# Side-chain changes in a minibinder against YesS

The starting design was an 89-residue helical minibinder, modelled against the HTH-type transcriptional regulator YesS from Sphaerochaeta associata, possibly a single domain of that protein.

Target sequence: MNEHYSQPISLVETADHVSLSAEYFSRLFKEKTGENFSVHLMMLRLQQAQKLLTETNDKIYDIANQVGYASASHFSKLYKKYMGINPEEVRKEQEISKLR

Starting design: SPPTRRERRAALKLLRGLADNLANEYTESVAAVDGLNPKAVADHIADSLRSFLKDQGYLAEDRRRGVKRFKRVFAKRWREKKAERRAAQ

Predicted structure:
Amino acid sequence: MNEHYSQPISLVETADHVSLSAEYFSRLFKEKTGENFSVHLMMLRLQQAQKLLTETNDKIYDIANQVGYASASHFSKLYKKYMGINPEEVRKEQEISKLR
Amino acid sequence: SPPTRRERRAALKLLRGLADNLANEYTESVAAVDGLNPKAVADHIADSLRSFLKDQGYLAEDRRRGVKRFKRVFAKRWREKKAERRAAQ
């Protein structure tokens, strides 16, 4: 019965029913996509992971769980995508630096 | 039926405003995290913006223009943010 998706309201119809501004449209984007929360949470998690990788000897698996990722594989992929190098490489460089 | 010229112009104005607001906001968010790749974040938001605009009924050409504007403004703001950081060091 409810298998039909609501069709998108045309922008003209939206403007007619609600006084639209760029500020309202920006809030609608964030509400519909969840990106304000999703991106901020990811940033906080990666920032904390970076701290743990550099300041502790915790295993990568444990760091992933500590910052909120159930999968260490998923965590490592995200970390590399957004931080530029994977967590294993961070640890290898840290260990090499300590020995020199 | 297709939108009138006036209706499309109004929709494009809103799209440009959205693109600029998102670019400004997420540039600040990326700047708050040392080492965070700005391009990766911008590409992620651009994908969400593209999907959102499709759901709102924007024409494909206008969606491409809006996403391109978002990326361009984001890149400009990021260069400005980097210059501000260097001047403060």
């Amino acid at each position: 019965m409810n298998e039909h998706y609501s069709q998108p309201i045309s922008l003209v119809e939206t403007a007619d029913h609600v006084s639209l501004s760029a500020e309202y449209f920006s809030r609608l984007f964030k509400e519909k996509t969840g990106e304000n929360f999703s991106v901020h949470l990811m940033m906080l998690r990666l920032q904390q992971a970076q701290k743990l990788l550099t300041e502790t000897n915790d295993k990568i698996y444990d760091i992933a769980n500590q910052v909120g990722y159930a999968s260490a594989s998923h965590f490592s992929k995200l970390y590399k995508k957004y931080m530029g190098i994977n967590p294993e490489e961070v640890r290898k460089e840290q260990e090499i630096s300590k020995l020199r | 039926s297709p939108p009138t010229r006036r209706e499309r112009r109004a929709a494009l104005k809103l799209l440009r405003g959205l693109a600029d607001n998102l670019a400004n906001e997420y540039t600040e968010s990326v700047a708050a995290v040392d080492g965070l790749n700005p391009k990766a974040v911008a590409d992620h938001i651009a994908d969400s913006l593209r999907s959102f605009l499709k759901d709102q009924g924007y024409l494909a050409e206008d969606r491409r223009r809006g996403v391109k504007r978002f990326k361009r403004v984001f890149a400009k703001r990021w260069r400005e943010k980097k210059a501000e950081r260097r001047a403060a060091q």

The binder's first two helices lay across target Phe25, Phe29 and Val39, while the loop between them rested on target Met43 and Tyr82. Binder Glu25 formed a salt bridge with target Lys30, and binder His44 and Ser48 hydrogen-bonded to target Glu35.

All structures and binding effects described here were predicted by computer, not measured in experiments. Each step made two changes to the working design, the best binder up to that point.

## 1. L14Y and N37Q

L14Y with N37Q left predicted binding about the same, and neither was kept. Binder Tyr14 touched target Ser21 and Phe25, as leucine had. In the binder's loop, Gln37 retained the backbone hydrogen bond to target Tyr82 and extended to Met83 and Gly84, without evident benefit.

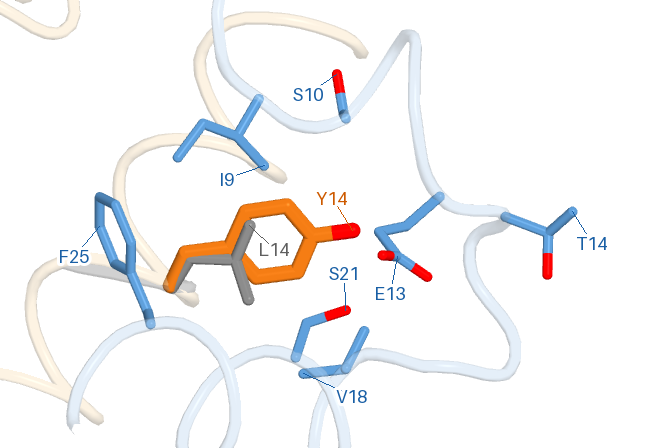
L14Y near target Ser21 and Phe25, with the old binder overlaid on the new pose, the old side chain gray, the new one orange and target residues blue. The close-ups each come from a single predicted structure, whose polar contacts are dashed; the text goes by what most predictions agree on, which may be fewer bonds.

## 2. E7F and F52V

E7F and F52V brought a large predicted loss and were discarded. The variant could not be placed reliably on the target. Binder Glu7 had lacked a stable contact, whereas Phe52 had nestled among target Phe25, Leu28, Phe29, Lys32 and Thr33. Valine was plausibly too small for that hollow, although E7F may have contributed.

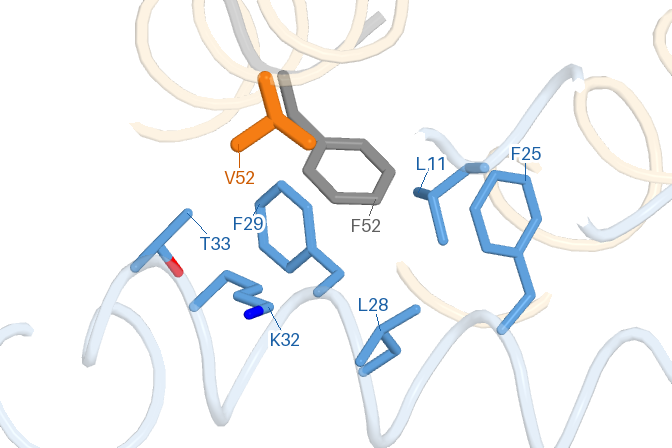
F52V among target Phe25, Leu28, Phe29, Lys32 and Thr33.

## 3. S29P and N37R

With S29P and N37R, the binder was predicted to bind better and became the working design. Its Pro29 touched target Met43, as serine had. Arg37 kept the backbone bond to target Tyr82, reached Met83 and Gly84, and added a hydrogen bond to the Lys81 backbone. Gln37 had lacked this bond, making it a possible source of the gain, though proline's share was unresolved.

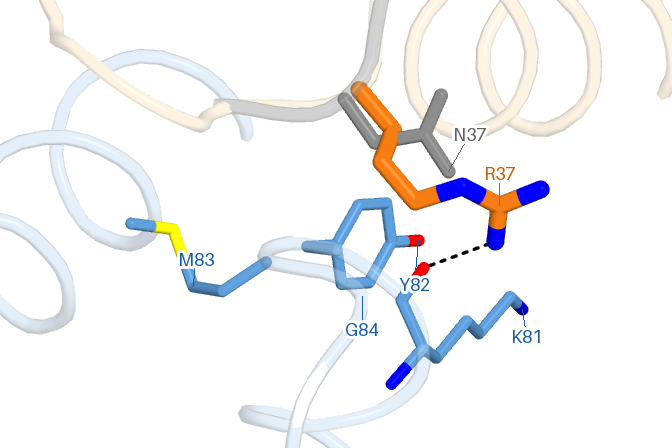
N37R beside target Lys81, Tyr82, Met83 and Gly84.

## 4. D34E and S48A

The predicted effect of D34E and S48A was neutral, so the working design stood. Binder residue 34 bonded to target Gln50 through its backbone with either side chain. Ala48 still lay against target Phe29 and Glu35 but lost serine's hydrogen bond to Glu35. That bond seemed dispensable, unless a new one from binder His44 to target Tyr82 compensated.

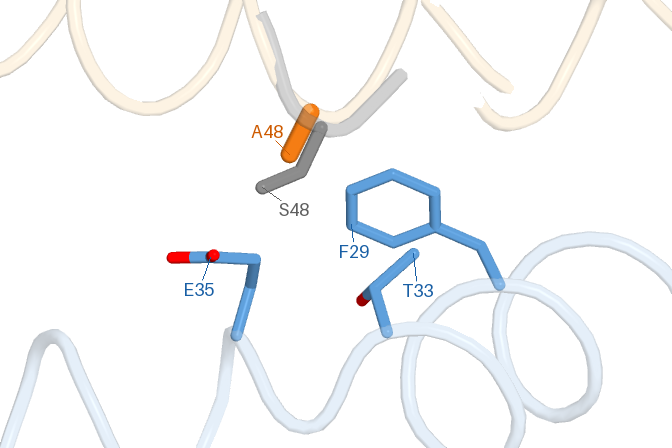
S48A next to target Phe29, Thr33 and Glu35.

## 5. Q56E and R77K

Q56E and R77K made no appreciable predicted difference and were not retained. Binder Glu56 preserved glutamine's contact with target Phe25 and added a salt bridge to Lys32. Exposed ion pairs often yield little because water competes for both charges, which may have applied here. Residue 77, in the binder's third helix, had no lasting target contact in either form.

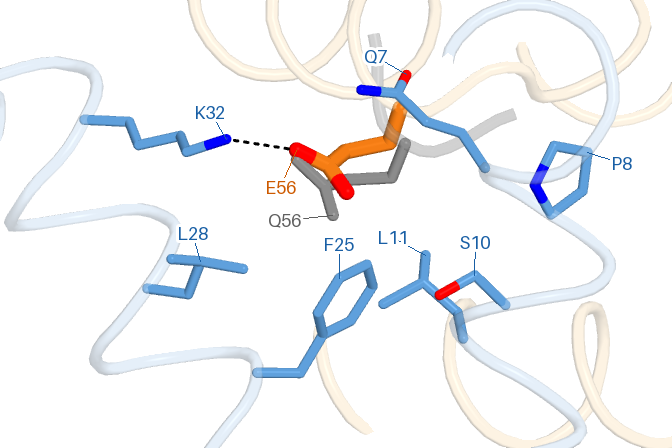
Q56E near target Phe25, Leu28 and Lys32.

## 6. L14F and Q56L

The variant carrying L14F and Q56L was predicted to bind worse and was dropped. Binder Leu14 had touched target Ser21, Ala22 and Phe25, but phenylalanine met only Phe25. Leu56 left that ring and merely grazed target Leu11, and binder Phe52 also lost contact with Phe25. Poorer coverage of this aromatic residue probably outweighed the added hydrophobicity.

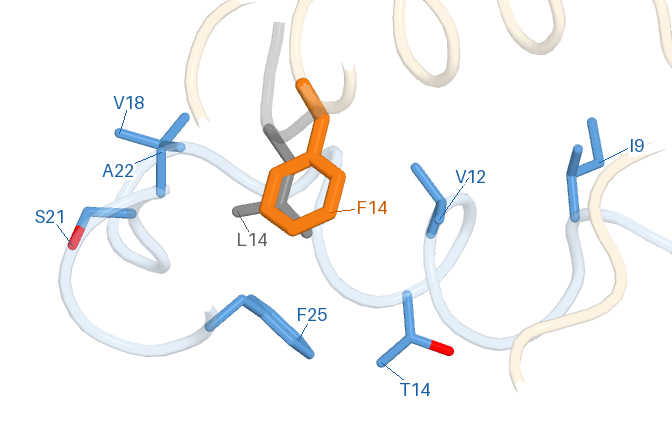
L14F beside target Ser21, Ala22 and Phe25.

## 7. D34N and L36I

D34N and L36I produced a predicted gain, and both entered the working design. Binder Asn34 shed a negative charge while keeping the backbone bond to target Gln50. Ile36 held target Met43 and Tyr82 but gave up leucine's contact with Met83. Nearby, the backbone of binder Ala32 gained a hydrogen bond to target Gln47, and binder Val33 regained Met43. The loop may have seated better, but neither change could be credited alone.

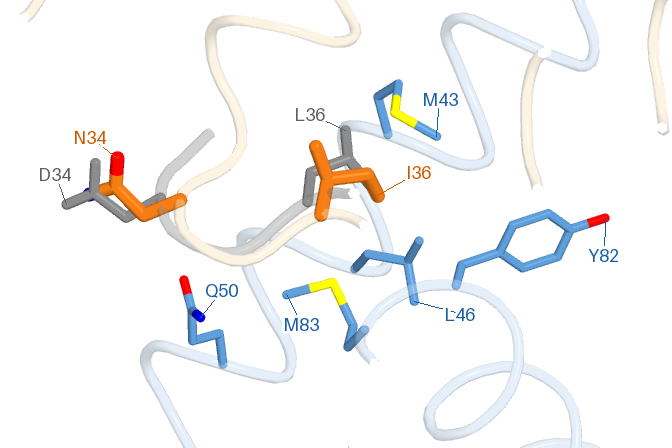
L36I and D34N with target Met43, Gln50, Tyr82 and Met83.

## 8. L18F and R65N

Predicted binding was essentially unchanged by L18F and R65N, which were set aside. Binder Phe18 added target Phe29 to leucine's partners, Phe25 and Ser26. However, binder Asn21 lost its hydrogen bond to Ser26 and binder Leu49 left Phe29, suggesting an even trade. The binder had no persistent contact at position 65 before or after.

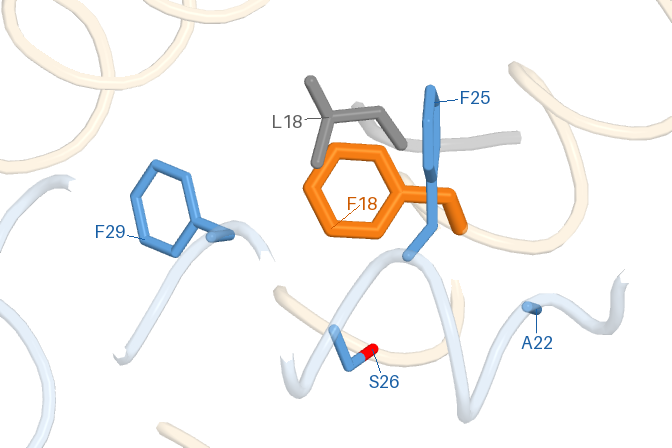
L18F against target Phe25, Ser26 and Phe29.

## 9. L14M and F52Y

For L14M and F52Y the predicted effect was negative, and the working design was retained. Binder Met14 kept target Ser21 and Phe25 but lost Ala22. Tyr52 stayed against target Phe25, Phe29 and Lys32 while exchanging Leu28 for Thr33. Its hydroxyl may have suited this largely nonpolar site poorly, though methionine could also have been responsible.

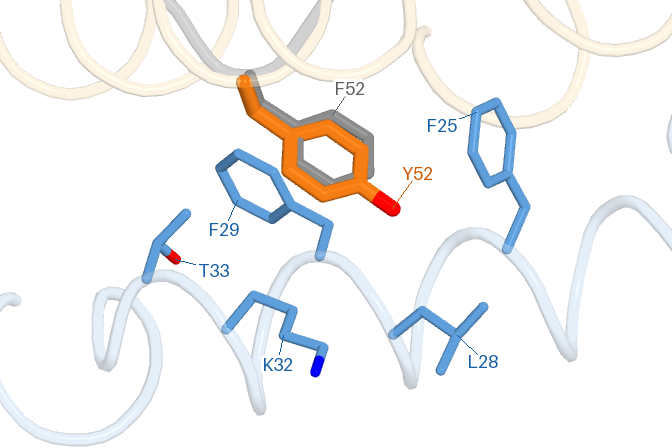
F52Y among target Phe25, Leu28, Phe29, Lys32 and Thr33.

## 10. L18D and P29I

A large predicted loss ruled out L18D with P29I. Binder Asp18 lost target Ser26 and put a charge against Phe25, probably a costly replacement for leucine. Ile29 added target Met43 to the His40 contact that proline had by then acquired. The pose also shifted, and binder Leu14 came away from target Ser21 and Phe25.

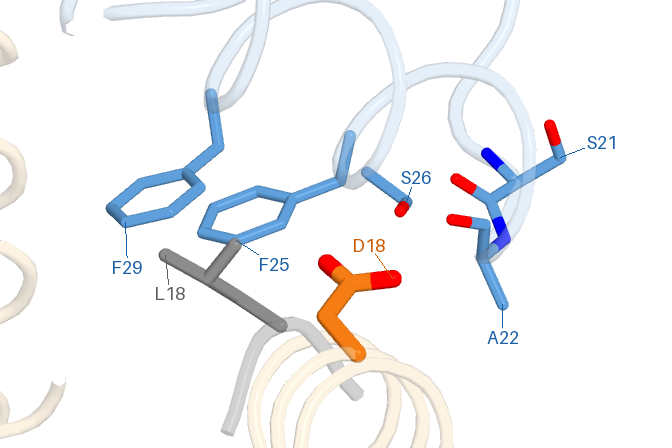
L18D near target Phe25, Ser26 and Phe29.

## 11. P29A and I36L

P29A and I36L were predicted to make the design bind much worse and were rejected. Binder Ala29 touched target Met43 instead of His40, and binder Tyr26 lost packing against target Glu35 and Asn36. Leu36 met target Met43 and Tyr82 just as isoleucine had. Proline's constrained backbone may have helped position this region, but the contacts did not explain so large a loss.

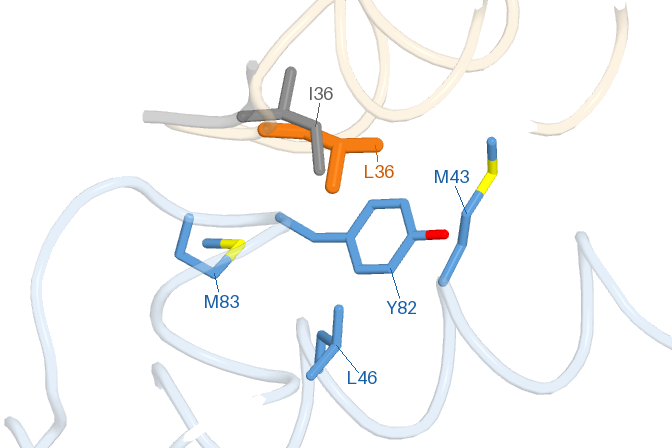
I36L beside target Met43, Leu46, Tyr82 and Met83.

## 12. A10V and V41F

The predicted effect of A10V and V41F was negative, so neither was adopted. Binder Val10 lost alanine's contact with target Val12. Phe41 lay against target Val39 and Met43 rather than Tyr82, while binder Ile45 lost Val39. The bulky ring may have displaced its neighbour from an already occupied surface.

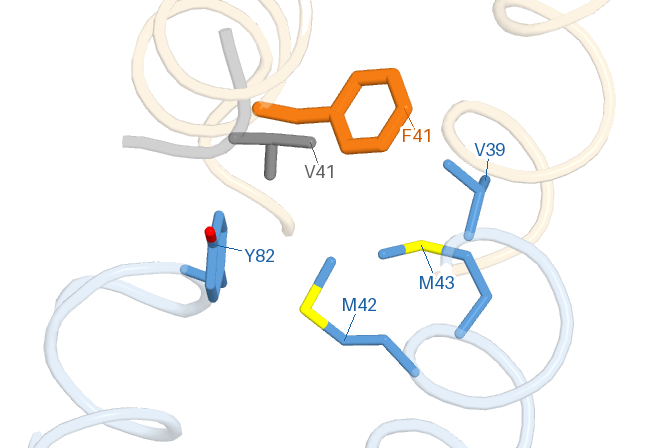
V41F among target Val39, Met42, Met43 and Tyr82.

## 13. A11F and L59I

A11F and L59I gave a large predicted loss and were abandoned. No dependable pose emerged. Binder Ala11 had only brushed target Ile9, and binder Leu59 target Tyr5, so these contacts explained little. Crowding by phenylalanine or a disturbance of the binder's fold remained conjectures.

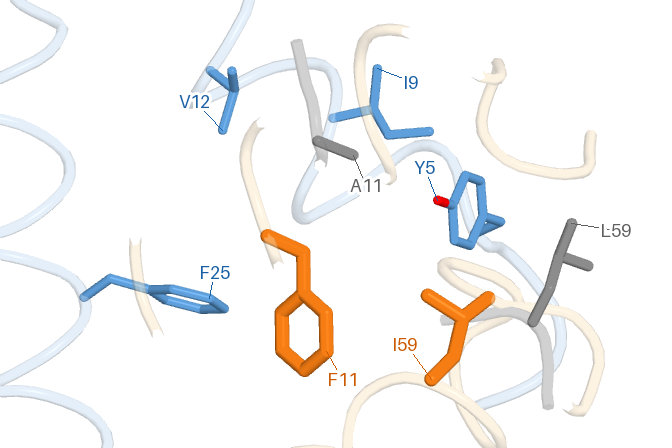
A11F and L59I near target Tyr5, Ile9, Val12 and Phe25, with the variant overlaid on the earlier design's pose.

## 14. P3E and L22F

With P3E and L22F, the binder was predicted to bind far worse, leaving the working design in place. Its Glu3 lost proline's contact with target Ile9. Phe22 touched target Ser26 as well as leucine's partner Phe29, but binder Tyr26 left target Glu35 and binder Val30 left target Met43. The larger ring may have prevented the first helix from lying flush.

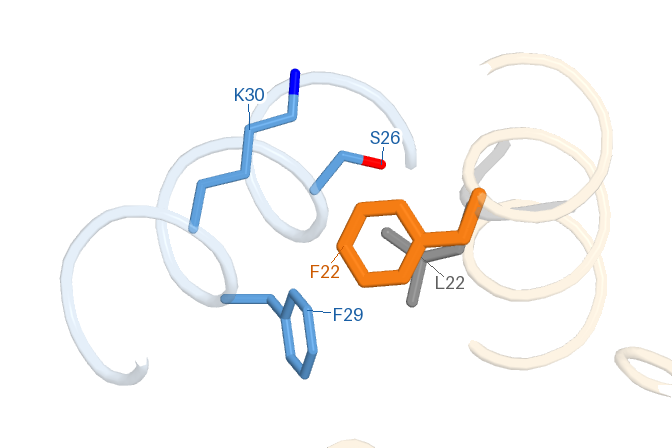
L22F beside target Ser26, Phe29 and Lys30.

## 15. V30A and R37N

V30A and R37N led to a predicted loss and were not carried forward. Binder Ala30 scarcely reached target Met43, against which valine had rested. Asn37 kept target Tyr82 but surrendered the Lys81 hydrogen bond and the contacts with Met83 and Gly84. The pose shifted, consistent with both shorter side chains giving less support.

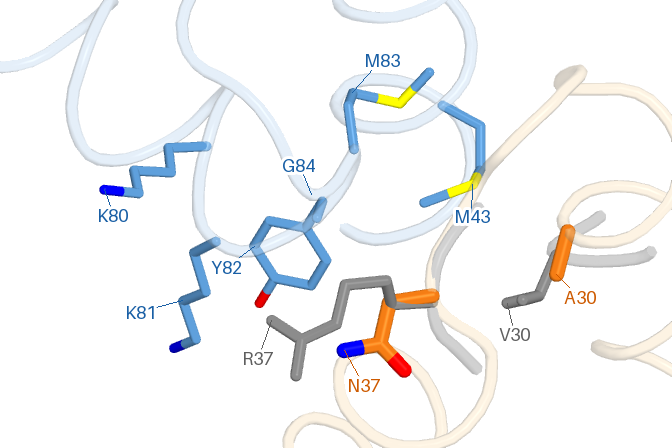
R37N and V30A with target Met43, Lys81, Tyr82, Met83 and Gly84.

## 16. R37A and L53I

The predicted effect of R37A and L53I was strongly negative, and both were discarded. Binder Ala37 retained none of arginine's contacts with target Lys81 through Gly84, not even the backbone bond, and binder Val33 lost target Gln47. Ile53 lost only leucine's marginal contact with target Phe25, so detachment at position 37 seemed the likelier cause.

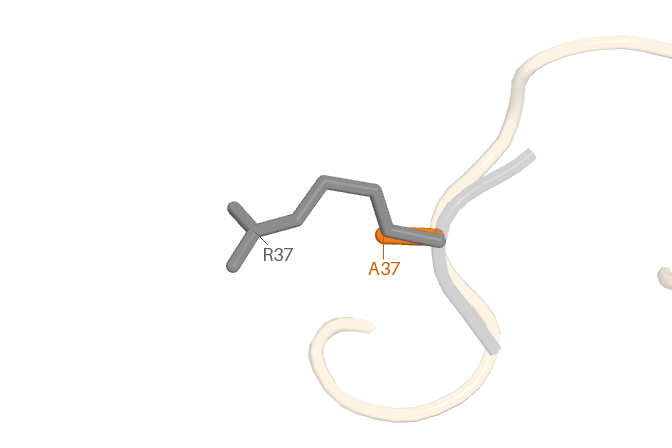
R37A, with the old binder overlaid on the new pose and no target residue near enough to be drawn.

## The resulting design and the target's preferences

The best design came from step 7 and carried S29P, D34N, L36I and N37R. It was predicted to bind far better than the starting design, with a confidently modelled interface.

Final design: SPPTRRERRAALKLLRGLADNLANEYTEPVAAVNGIRPKAVADHIADSLRSFLKDQGYLAEDRRRGVKRFKRVFAKRWREKKAERRAAQ

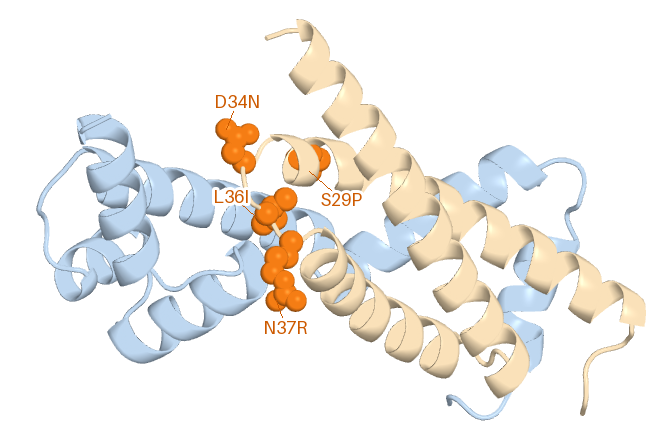
The whole final complex, with the target pale blue, the binder pale orange and side chains differing from the start as orange spheres.

Because changes came in pairs, individual preferences remained inferences. Over target Phe25 and Phe29, the predictions favored binder Phe52 supported by leucines at 14, 18 and 22, although Tyr14 and Phe18 appeared tolerated. Along target His40, Met43 and Tyr82, they favored compact nonpolar binder residues: Pro29, Val30, Ile36 and Val41. They also favored neutral Asn34 near target Gln50, and the long Arg37, able to donate a hydrogen bond to the target's Lys81 backbone. Binder Asn21, Glu25 and His44 supplied polar contacts but were never varied.

The predictions disfavored variants that placed a charge at binder position 18, shortened residues 30, 37 or 52, added a hydroxyl at 52, replaced Pro29, or introduced bulky rings at 11, 22 or 41.